A nanobody against a FeoA-like iron transport protein

The site on this FeoA-like domain-containing protein from Bacillaceae poses a problem of mixed chemistry. Leucine, methionine and proline side chains lie close to arginines, a glutamate and strand backbone, so a binder has to cover greasy surface without leaving polar groups buried and unpaired. Every structure and binding outcome here comes from computation, and nothing has been measured.

The target sequence is: MVLADLKQGEKATIKDLSSLNQLVKTRLMNLGIYLGSEVNVKTKMPLGGPCVVECNGQRIGIRLHEANSIRVEKK

The starting nanobody is: EVQLVESGGGLVQPGRSLTLSCAASGSISDDYIDGWYRQAPGKQRELVAAIDGDITYYADSVKGRFTISRDNAKNSIYLQMNSLRPEDTALYYCARQLLDRDATEYWGQGTQVTVSS

Backbone model:
């Protein structure tokens, strides 16, 4: 499944980031999101807006099209 | 800190047009999404339109009537509202959602739009 499929309050582990373009991938890795990271979906904005995930105590905004390219395993 | 100041609201007759403006200032992230929200009395706040770079999003109730735009040189966001209806009456807010570290949403104070005969 992809990160975009998660509902608010669900947790998952990052399994694949390889489909992201390089700038997005680098941004997420610099913010602490990498293979094996655990994320918790805090909010999802309406109308296809970004989701906000919590990872390592930080809240990070991820655009829907980016979240559609991040493979995850639900916990 | 981001500060947002809305202007352009007022009382107009049905079928008329208004343009709302939002002046943004303060510390600037390069990674954010801007939007216009509205809240009518007794209702929940709803997203009206959003802009992410060149990509725009609209609520179904305003598609074809409202247009969001952004002037990066003026750090300003606009909402052109055409063919206004009484049901568009609401307090309209500008918001900026930062997407990087400490993802945070900033809000303006709101500007009232009233559409009445």
């Amino acid at each position: 499944m992809v990160l975009a499929d998660l509902k608010q309050g669900e947790k998952a582990t990052i399994k694949d980031l390889s489909s992201l373009n390089q700038l997005v991938k680098t941004r997420l890795m610099n913010l602490g999101i990498y293979l094996g990271s655990e994320v918790n979906v805090k909010t999802k904005m309406p109308l296809g807006g970004p989701c906000v995930v919590e990872c390592n105590g930080q809240r990070i905004g991820i655009r829907l099209h980016e979240a559609n390219s991040i493979r995850v395993e639900k916990k | 800190e981001v500060q947002l100041v809305e202007s352009g609201g007022g009382l107009v007759q049905p079928g008329r047009s208004l343009t709302l403006s939002c002046a943004a200032s303060g510390s600037i992230s390069d990674d954010y999404i801007d939007g216009w929200y509205r809240q009518a009395p007794g209702k929940q706040r709803e997203l009206v339109a959003a802009i992410d770079g060149d990509i725009t999003y609209y609520a179904d109730s305003v598609k074809g009537r409202f247009t969001i735009s952004r002037d990066n040189a003026k750090n300003s966001i606009y909402l052109q509202m055409n063919s206004l209806r009484p049901e568009d009456t609401a307090l309209y807010y500008c918001a900026r959602q930062l997407l990087d570290r400490d993802a945070t949403e900033y809000w303006g104070q709101g500007t009232q739009v009233t559409v009445s005969s």

Numbering runs sequentially along each chain and follows no antibody scheme. Each variant is built on the working design, the best so far, which at first is the starting nanobody. That molecule cannot be placed reliably on the target.

The first variant swaps L to I at position 99 and E to A at position 105, both in CDR3, where no contacts can yet be assigned. The prediction is essentially unchanged. Reshaping a hydrophobic side chain and removing a charge leave the placement uncertain, and neither swap is kept.

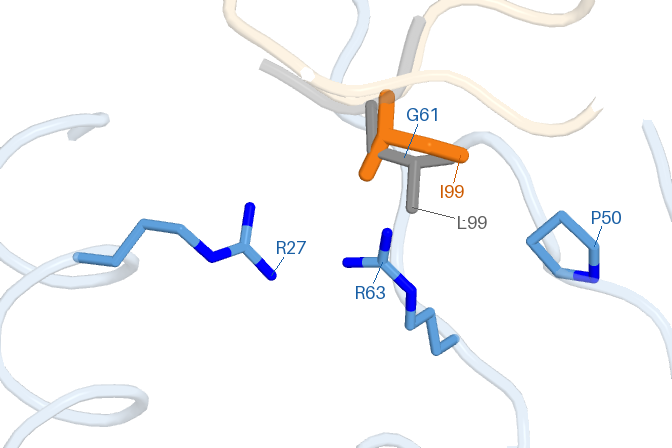
L to I at position 99 near target R27, P50, G61 and R63, with the old side chain gray, the new one orange and target residues blue. Here and below, any dashes link polar atoms that lie close in one sampled model; some don't hold up in repeat predictions, and the text doesn't count them.

Next come Q to H at position 97 and A to G at position 103, again CDR3 residues without known partners. This variant comes out behind in the prediction and is dropped. It has no dependable placement either, so contacts cannot explain the loss.

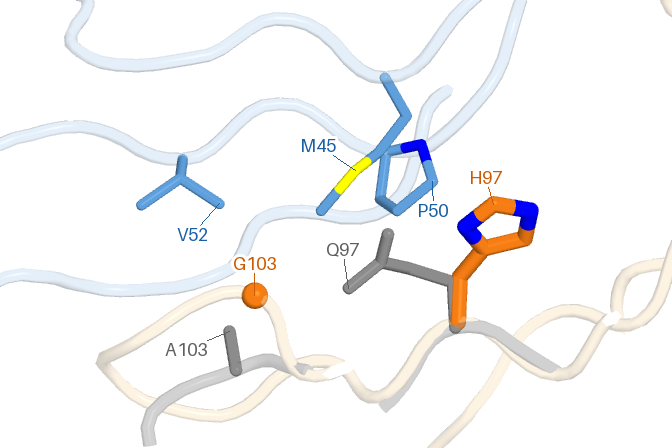
Q to H at position 97 and A to G at position 103 near target M45, P50 and V52, with the old binder laid onto the new pose.

Still on the starting sequence, with its contacts undefined, the swaps are Q to F at position 97 and D to Y at position 100. The predicted gain is large, and this becomes the working design. A defined complex appears, with binder F97 against target M45 and P50. Binder Y100 lies against target R27, L28 and E66, hydrogen bonds to R63 and E66, and pairs its backbone with that of G61. Plausibly phenylalanine suits the purely greasy patch and tyrosine the mixed one, though the credit cannot be divided between them.

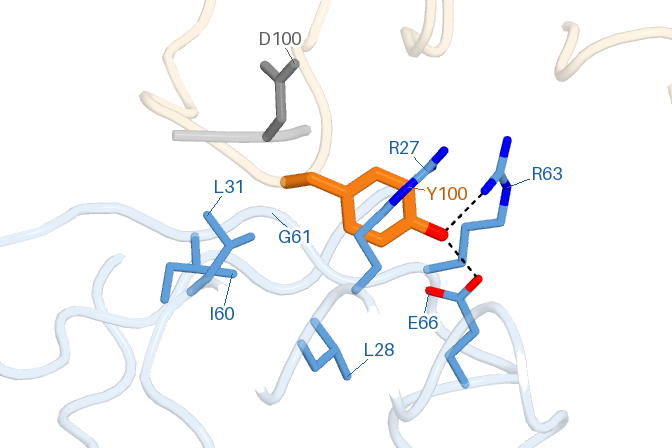
D to Y at position 100, among target R27, L28, G61, R63 and E66.

The next variant takes D to P at position 52, in CDR2, and L to H at position 99. Binder D52 forms a salt bridge with target R63, while binder L99 rests against that arginine and target P50. The modelled interaction gets much weaker, and the swaps are discarded. The nanobody no longer settles convincingly on the target, perhaps because R63 loses a countercharge and a hydrophobic neighbour together.

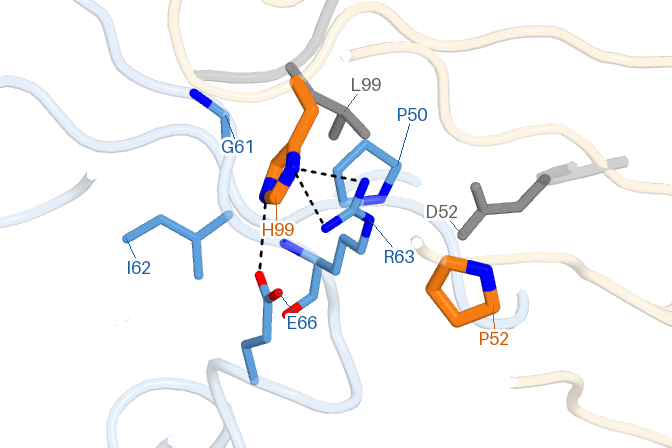
D to P at position 52 and L to H at position 99, beside target P50, G61 and R63.

Another variant pairs Y to N at position 57, in CDR2, with E to L at position 105. The tyrosine contacts target L47 and G48, and the glutamate only grazes target T43. This one is predicted to bind more tightly and becomes the working design. Binder N57 still meets target L47, binder L105 brushes target M45, and binder F97 now reaches target V52. The ring may be seating better on the hydrophobic strand surface, but these small changes do not show which swap is responsible.

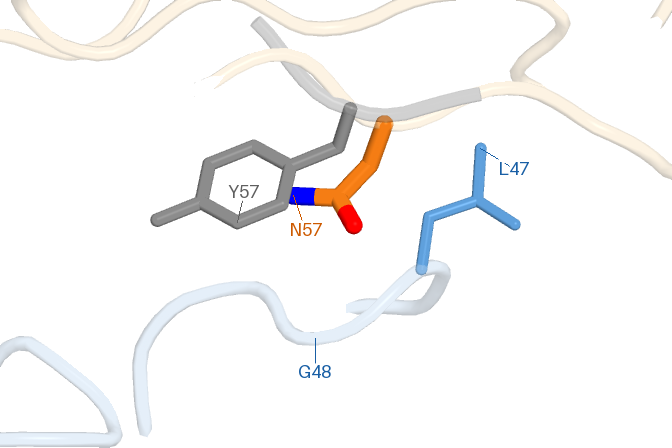
Y to N at position 57, next to target L47 and G48.

On that background come D to N at position 52 and L to V at position 99, altering the salt bridge partner of target R63 and the leucine against target P50 and R63. The result is a large predicted loss, so neither is kept. Binder N52 and the backbone of binder D30 hydrogen bond to R63, but the salt bridge is gone, and the shorter valine touches R63 without reaching P50. Lost charge pairing and lost reach could both contribute.

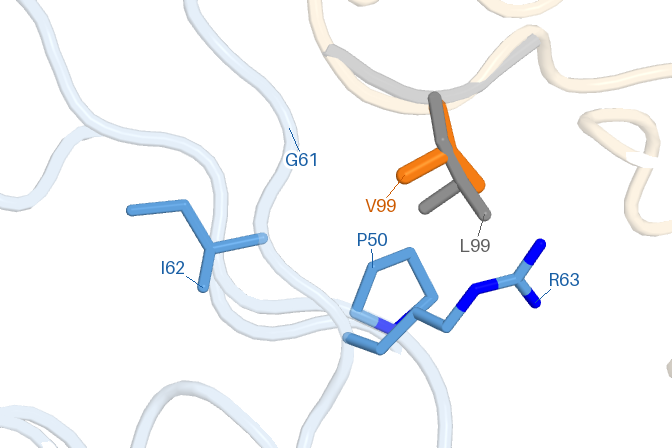
L to V at position 99, with target P50, G61, I62 and R63.

The following variant swaps F to Y at position 97 and Y to D at position 100. The phenylalanine sits on target P50 and V52, while the tyrosine spans target R27, L28, G61, R63 and E66. It comes out far behind in the prediction and is set aside. Binder Y97 contacts target M45 and V52, and D100 only skims target R27 and L31. Binder R101 loses target L31, although binder D31 gains a salt bridge to target R63. Losing the ring at 100 is a likely cost, and a hydroxyl on the greasy patch may be another.

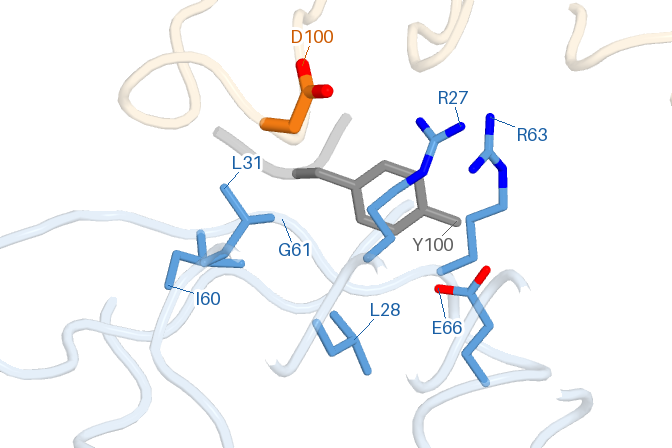
Y to D at position 100, facing target R27, L28, L31, R63 and E66.

Y to D at position 100 is then combined with L to I at position 99, replacing the same tyrosine and the leucine on target P50 and R63. This is expected to be a weaker binder, and the working design stands. The aspartate finds no lasting partner, and the isoleucine lies along target G61, I62 and R63. Binder D31 trades its salt bridge from target R27 to R63. The rearrangement apparently falls short of replacing the original contacts.

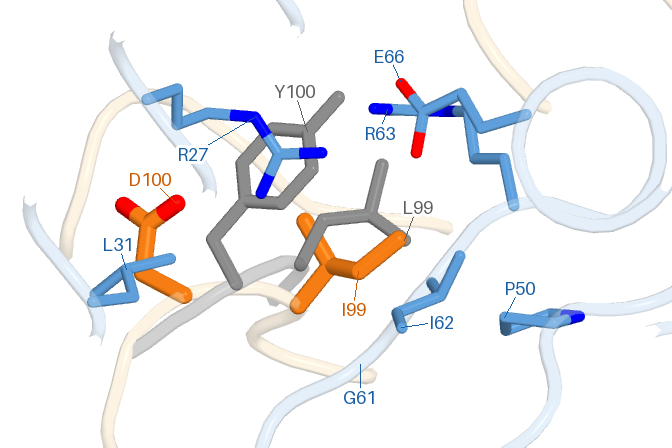
L to I at position 99 and Y to D at position 100, near target R27, P50, G61, I62 and R63.

The same neighbours, which both engage target R63, next go from L to A at position 99 and Y to Q at position 100. Predicted binding is much weaker, and the variant is dropped. No trustworthy binding mode remains, possibly because too much nonpolar surface leaves the loop at once.

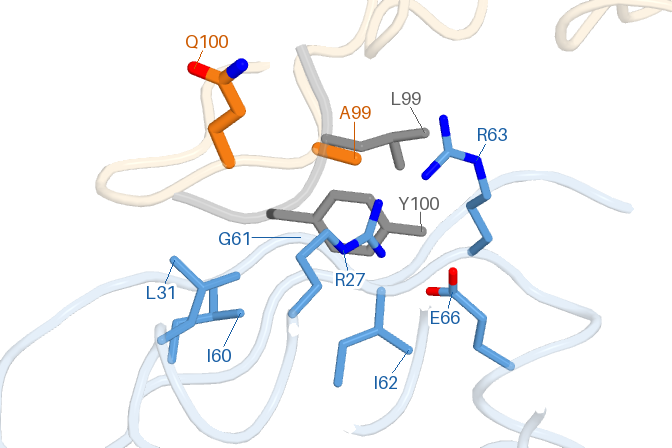
L to A at position 99 and Y to Q at position 100, near target R27, G61, R63 and E66.

Now D to G at position 54, a CDR2 residue with no persistent target contact, accompanies Y to D at position 100, where the tyrosine lies against target R27, L28 and E66. The prediction comes out about level, so the working design stays. Binder D100 contacts target L31, binder L99 takes over the backbone hydrogen bond to target G61, and binder D31 pairs with target R63. Meanwhile binder N57, L99 and R101 let go of target L47, P50 and L31, respectively. The tyrosine is therefore dispensable in at least one setting. Glycine may permit a compensating fit, but the contacts do not really explain the tolerance.

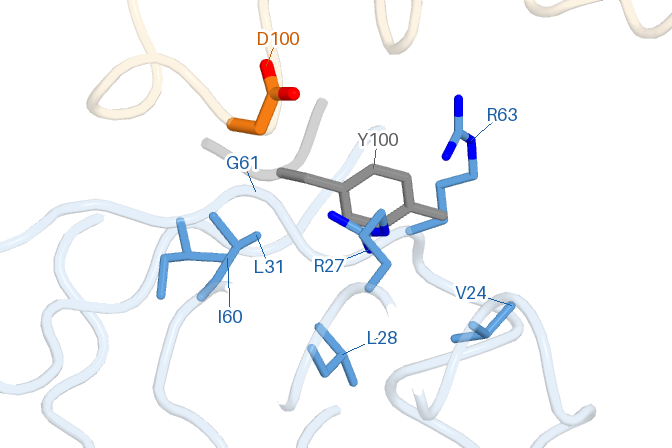
Y to D at position 100, with target V24, R27, L28, L31 and G61.

The next swaps are N to T at position 57, which touches target L47, and Y to A at position 100, with its ring contacts and hydrogen bonds. The modelled interaction weakens sharply, and both are discarded. Threonine keeps the L47 contact, while alanine just brushes target R59. Binder L99 again bonds to the backbone of target G61, so that bond alone is evidently no rescue. Binder D31 also leaves target R27 for R63. Reduced coverage of the target helix is a plausible cause, though the threonine cannot be excluded.

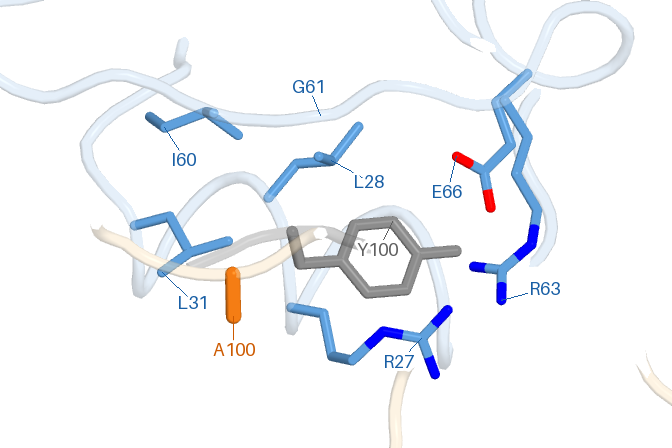
Y to A at position 100, among target R27, L28, G61, R63 and E66.

Another variant makes Y to W at position 100 and R to S at position 101, where the old residues cover target R27, L28 and E66, and target L31, respectively. There is little predicted change, and the working design is retained. Tryptophan keeps those tyrosine contacts and the backbone bond to target G61, and extends to L31, but lacks the hydrogen bonds to target R63 and E66. Serine makes only glancing contact, and binder N57 loses target L47. New links from binder D31 to target R63 and binder A103 to target R59 may, with the larger ring, balance the losses.

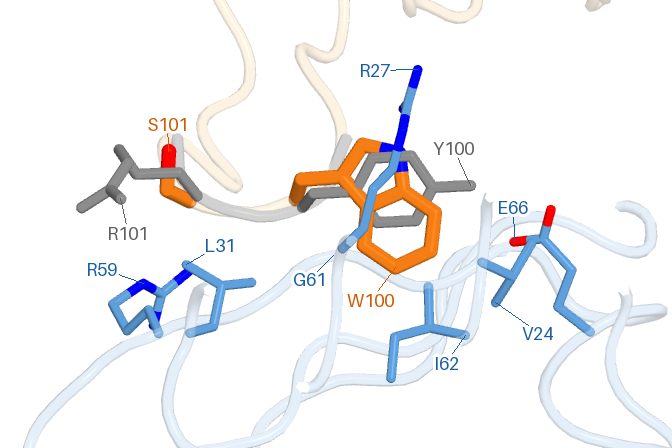
Y to W at position 100 and R to S at position 101, near target R27, L31, R59, G61 and E66.

Then come Y to R at position 100, whose ring sits by target R27 and E66, and L to V at position 105, which lightly touches target M45. A large predicted loss rules the pair out. The placement becomes uncertain. One possible reason is that a positive charge fits poorly near target R27 and R63, despite the nearby glutamate.

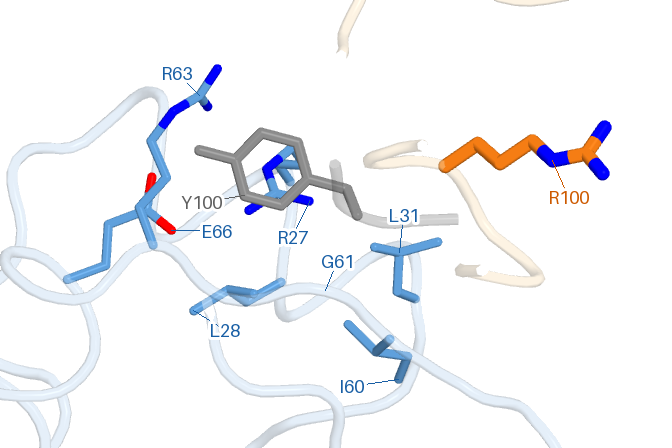
Y to R at position 100, beside target R27, L28, R63 and E66.

The next variant has I to W at position 33, in CDR1, and A to W at position 103. The isoleucine touches target P50 and the alanine target I60. It is predicted to bind far more weakly and is not kept. Yet binder W33 reaches target M45, G49 and P50, while W103 meets target V52 and R59 and bonds to the latter's backbone. Binder Y100, however, loses its hydrogen bond to target R63, and binder R101 loses target L31. The bulky rings may gain their contacts by disturbing the rest of the fit.

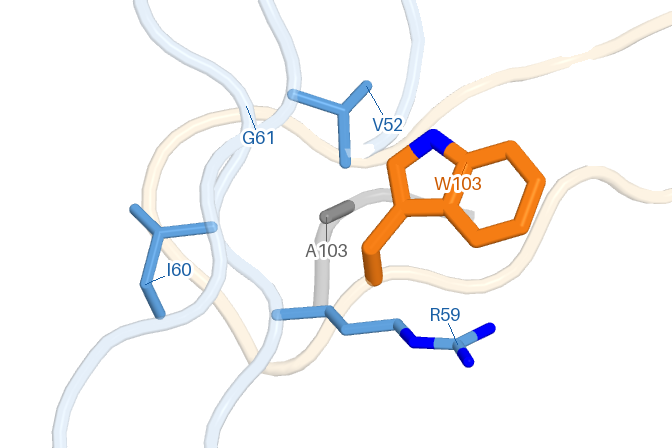
A to W at position 103, with target V52, R59, I60 and G61.

D to Y at position 52 and F to Y at position 97 change the partner of target R63 and the ring on target P50 and V52. This variant falls far behind in the prediction and is dropped. Binder Y52 still contacts and hydrogen bonds to R63, without a salt bridge, and Y97 covers target M45, P50 and V52. Binder N57 loses target L47, and binder Y100 its bond to R63. The missing charge seems a likely cost, perhaps compounded by the hydroxyl at 97.

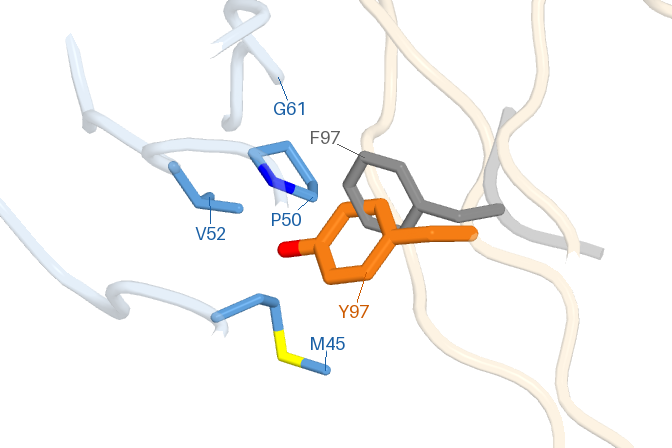
F to Y at position 97, with target M45, P50, V52 and G61.

A further variant swaps L to E at position 99 and A to Y at position 103. The leucine lies on target P50 and R63, the alanine on target I60. It is expected to be a much weaker binder and is not adopted. No reliable complex remains to inspect, but charge at a nonpolar contact and crowding at 103 are both reasonable suspects.

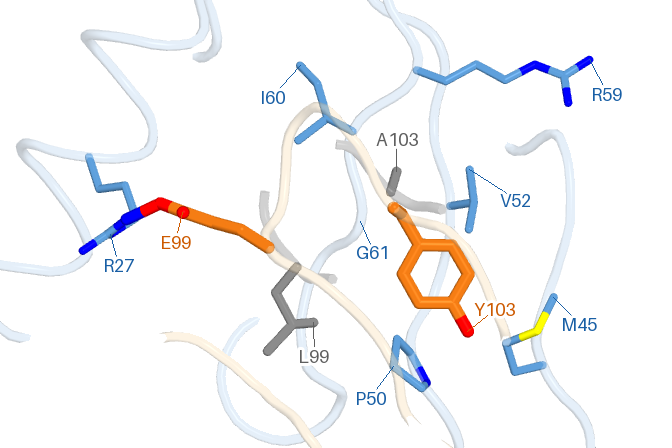
L to E at position 99 and A to Y at position 103, near target P50, V52, R59, I60 and G61.

The best design overall carries Y to N at position 57, Q to F at position 97, D to Y at position 100 and E to L at position 105. It comes out far ahead of the start in the prediction, with a confidently modelled interface.

Its sequence is: EVQLVESGGGLVQPGRSLTLSCAASGSISDDYIDGWYRQAPGKQRELVAAIDGDITNYADSVKGRFTISRDNAKNSIYLQMNSLRPEDTALYYCARFLLYRDATLYWGQGTQVTVSS

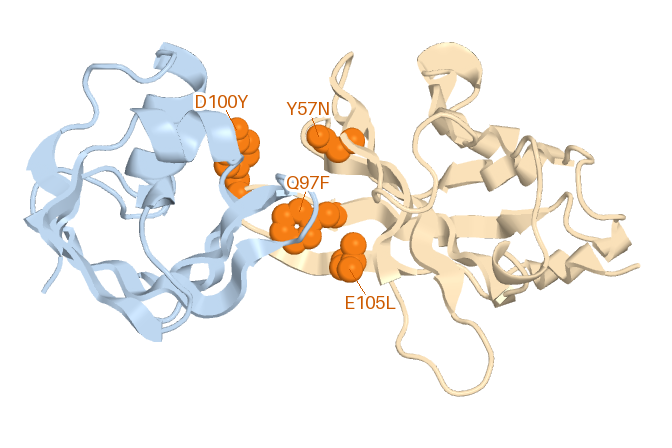
The whole final complex, with the target pale blue, the binder pale orange and the side chains that differ from the start as orange spheres.

The predictions favor an interface carried by CDR3, though swaps always come in pairs, so each positional preference is an inference. They favor phenylalanine at binder position 97 on target P50 and V52, leucine at 99 against target P50 and R63, and an aromatic residue at 100 covering target R27, L28 and E66 while its backbone pairs with target G61. Tyrosine serves there, and tryptophan comes out level alongside serine at 101. Outside CDR3, they favor aspartate at 52 opposite target R63. Support comes from binder D31 on target R27, binder I33 on target P50, binder R101 on target L31, and binder N57 and framework L47 on the target loop around its own L47.

The changes to avoid, by these predictions, are removing the charge at 52, adding a hydroxyl at 97, making 99 shorter or polar, and putting large rings at 33 and 103. Nonaromatic residues at 100 also accompany predicted losses, except for aspartate paired with glycine at 54.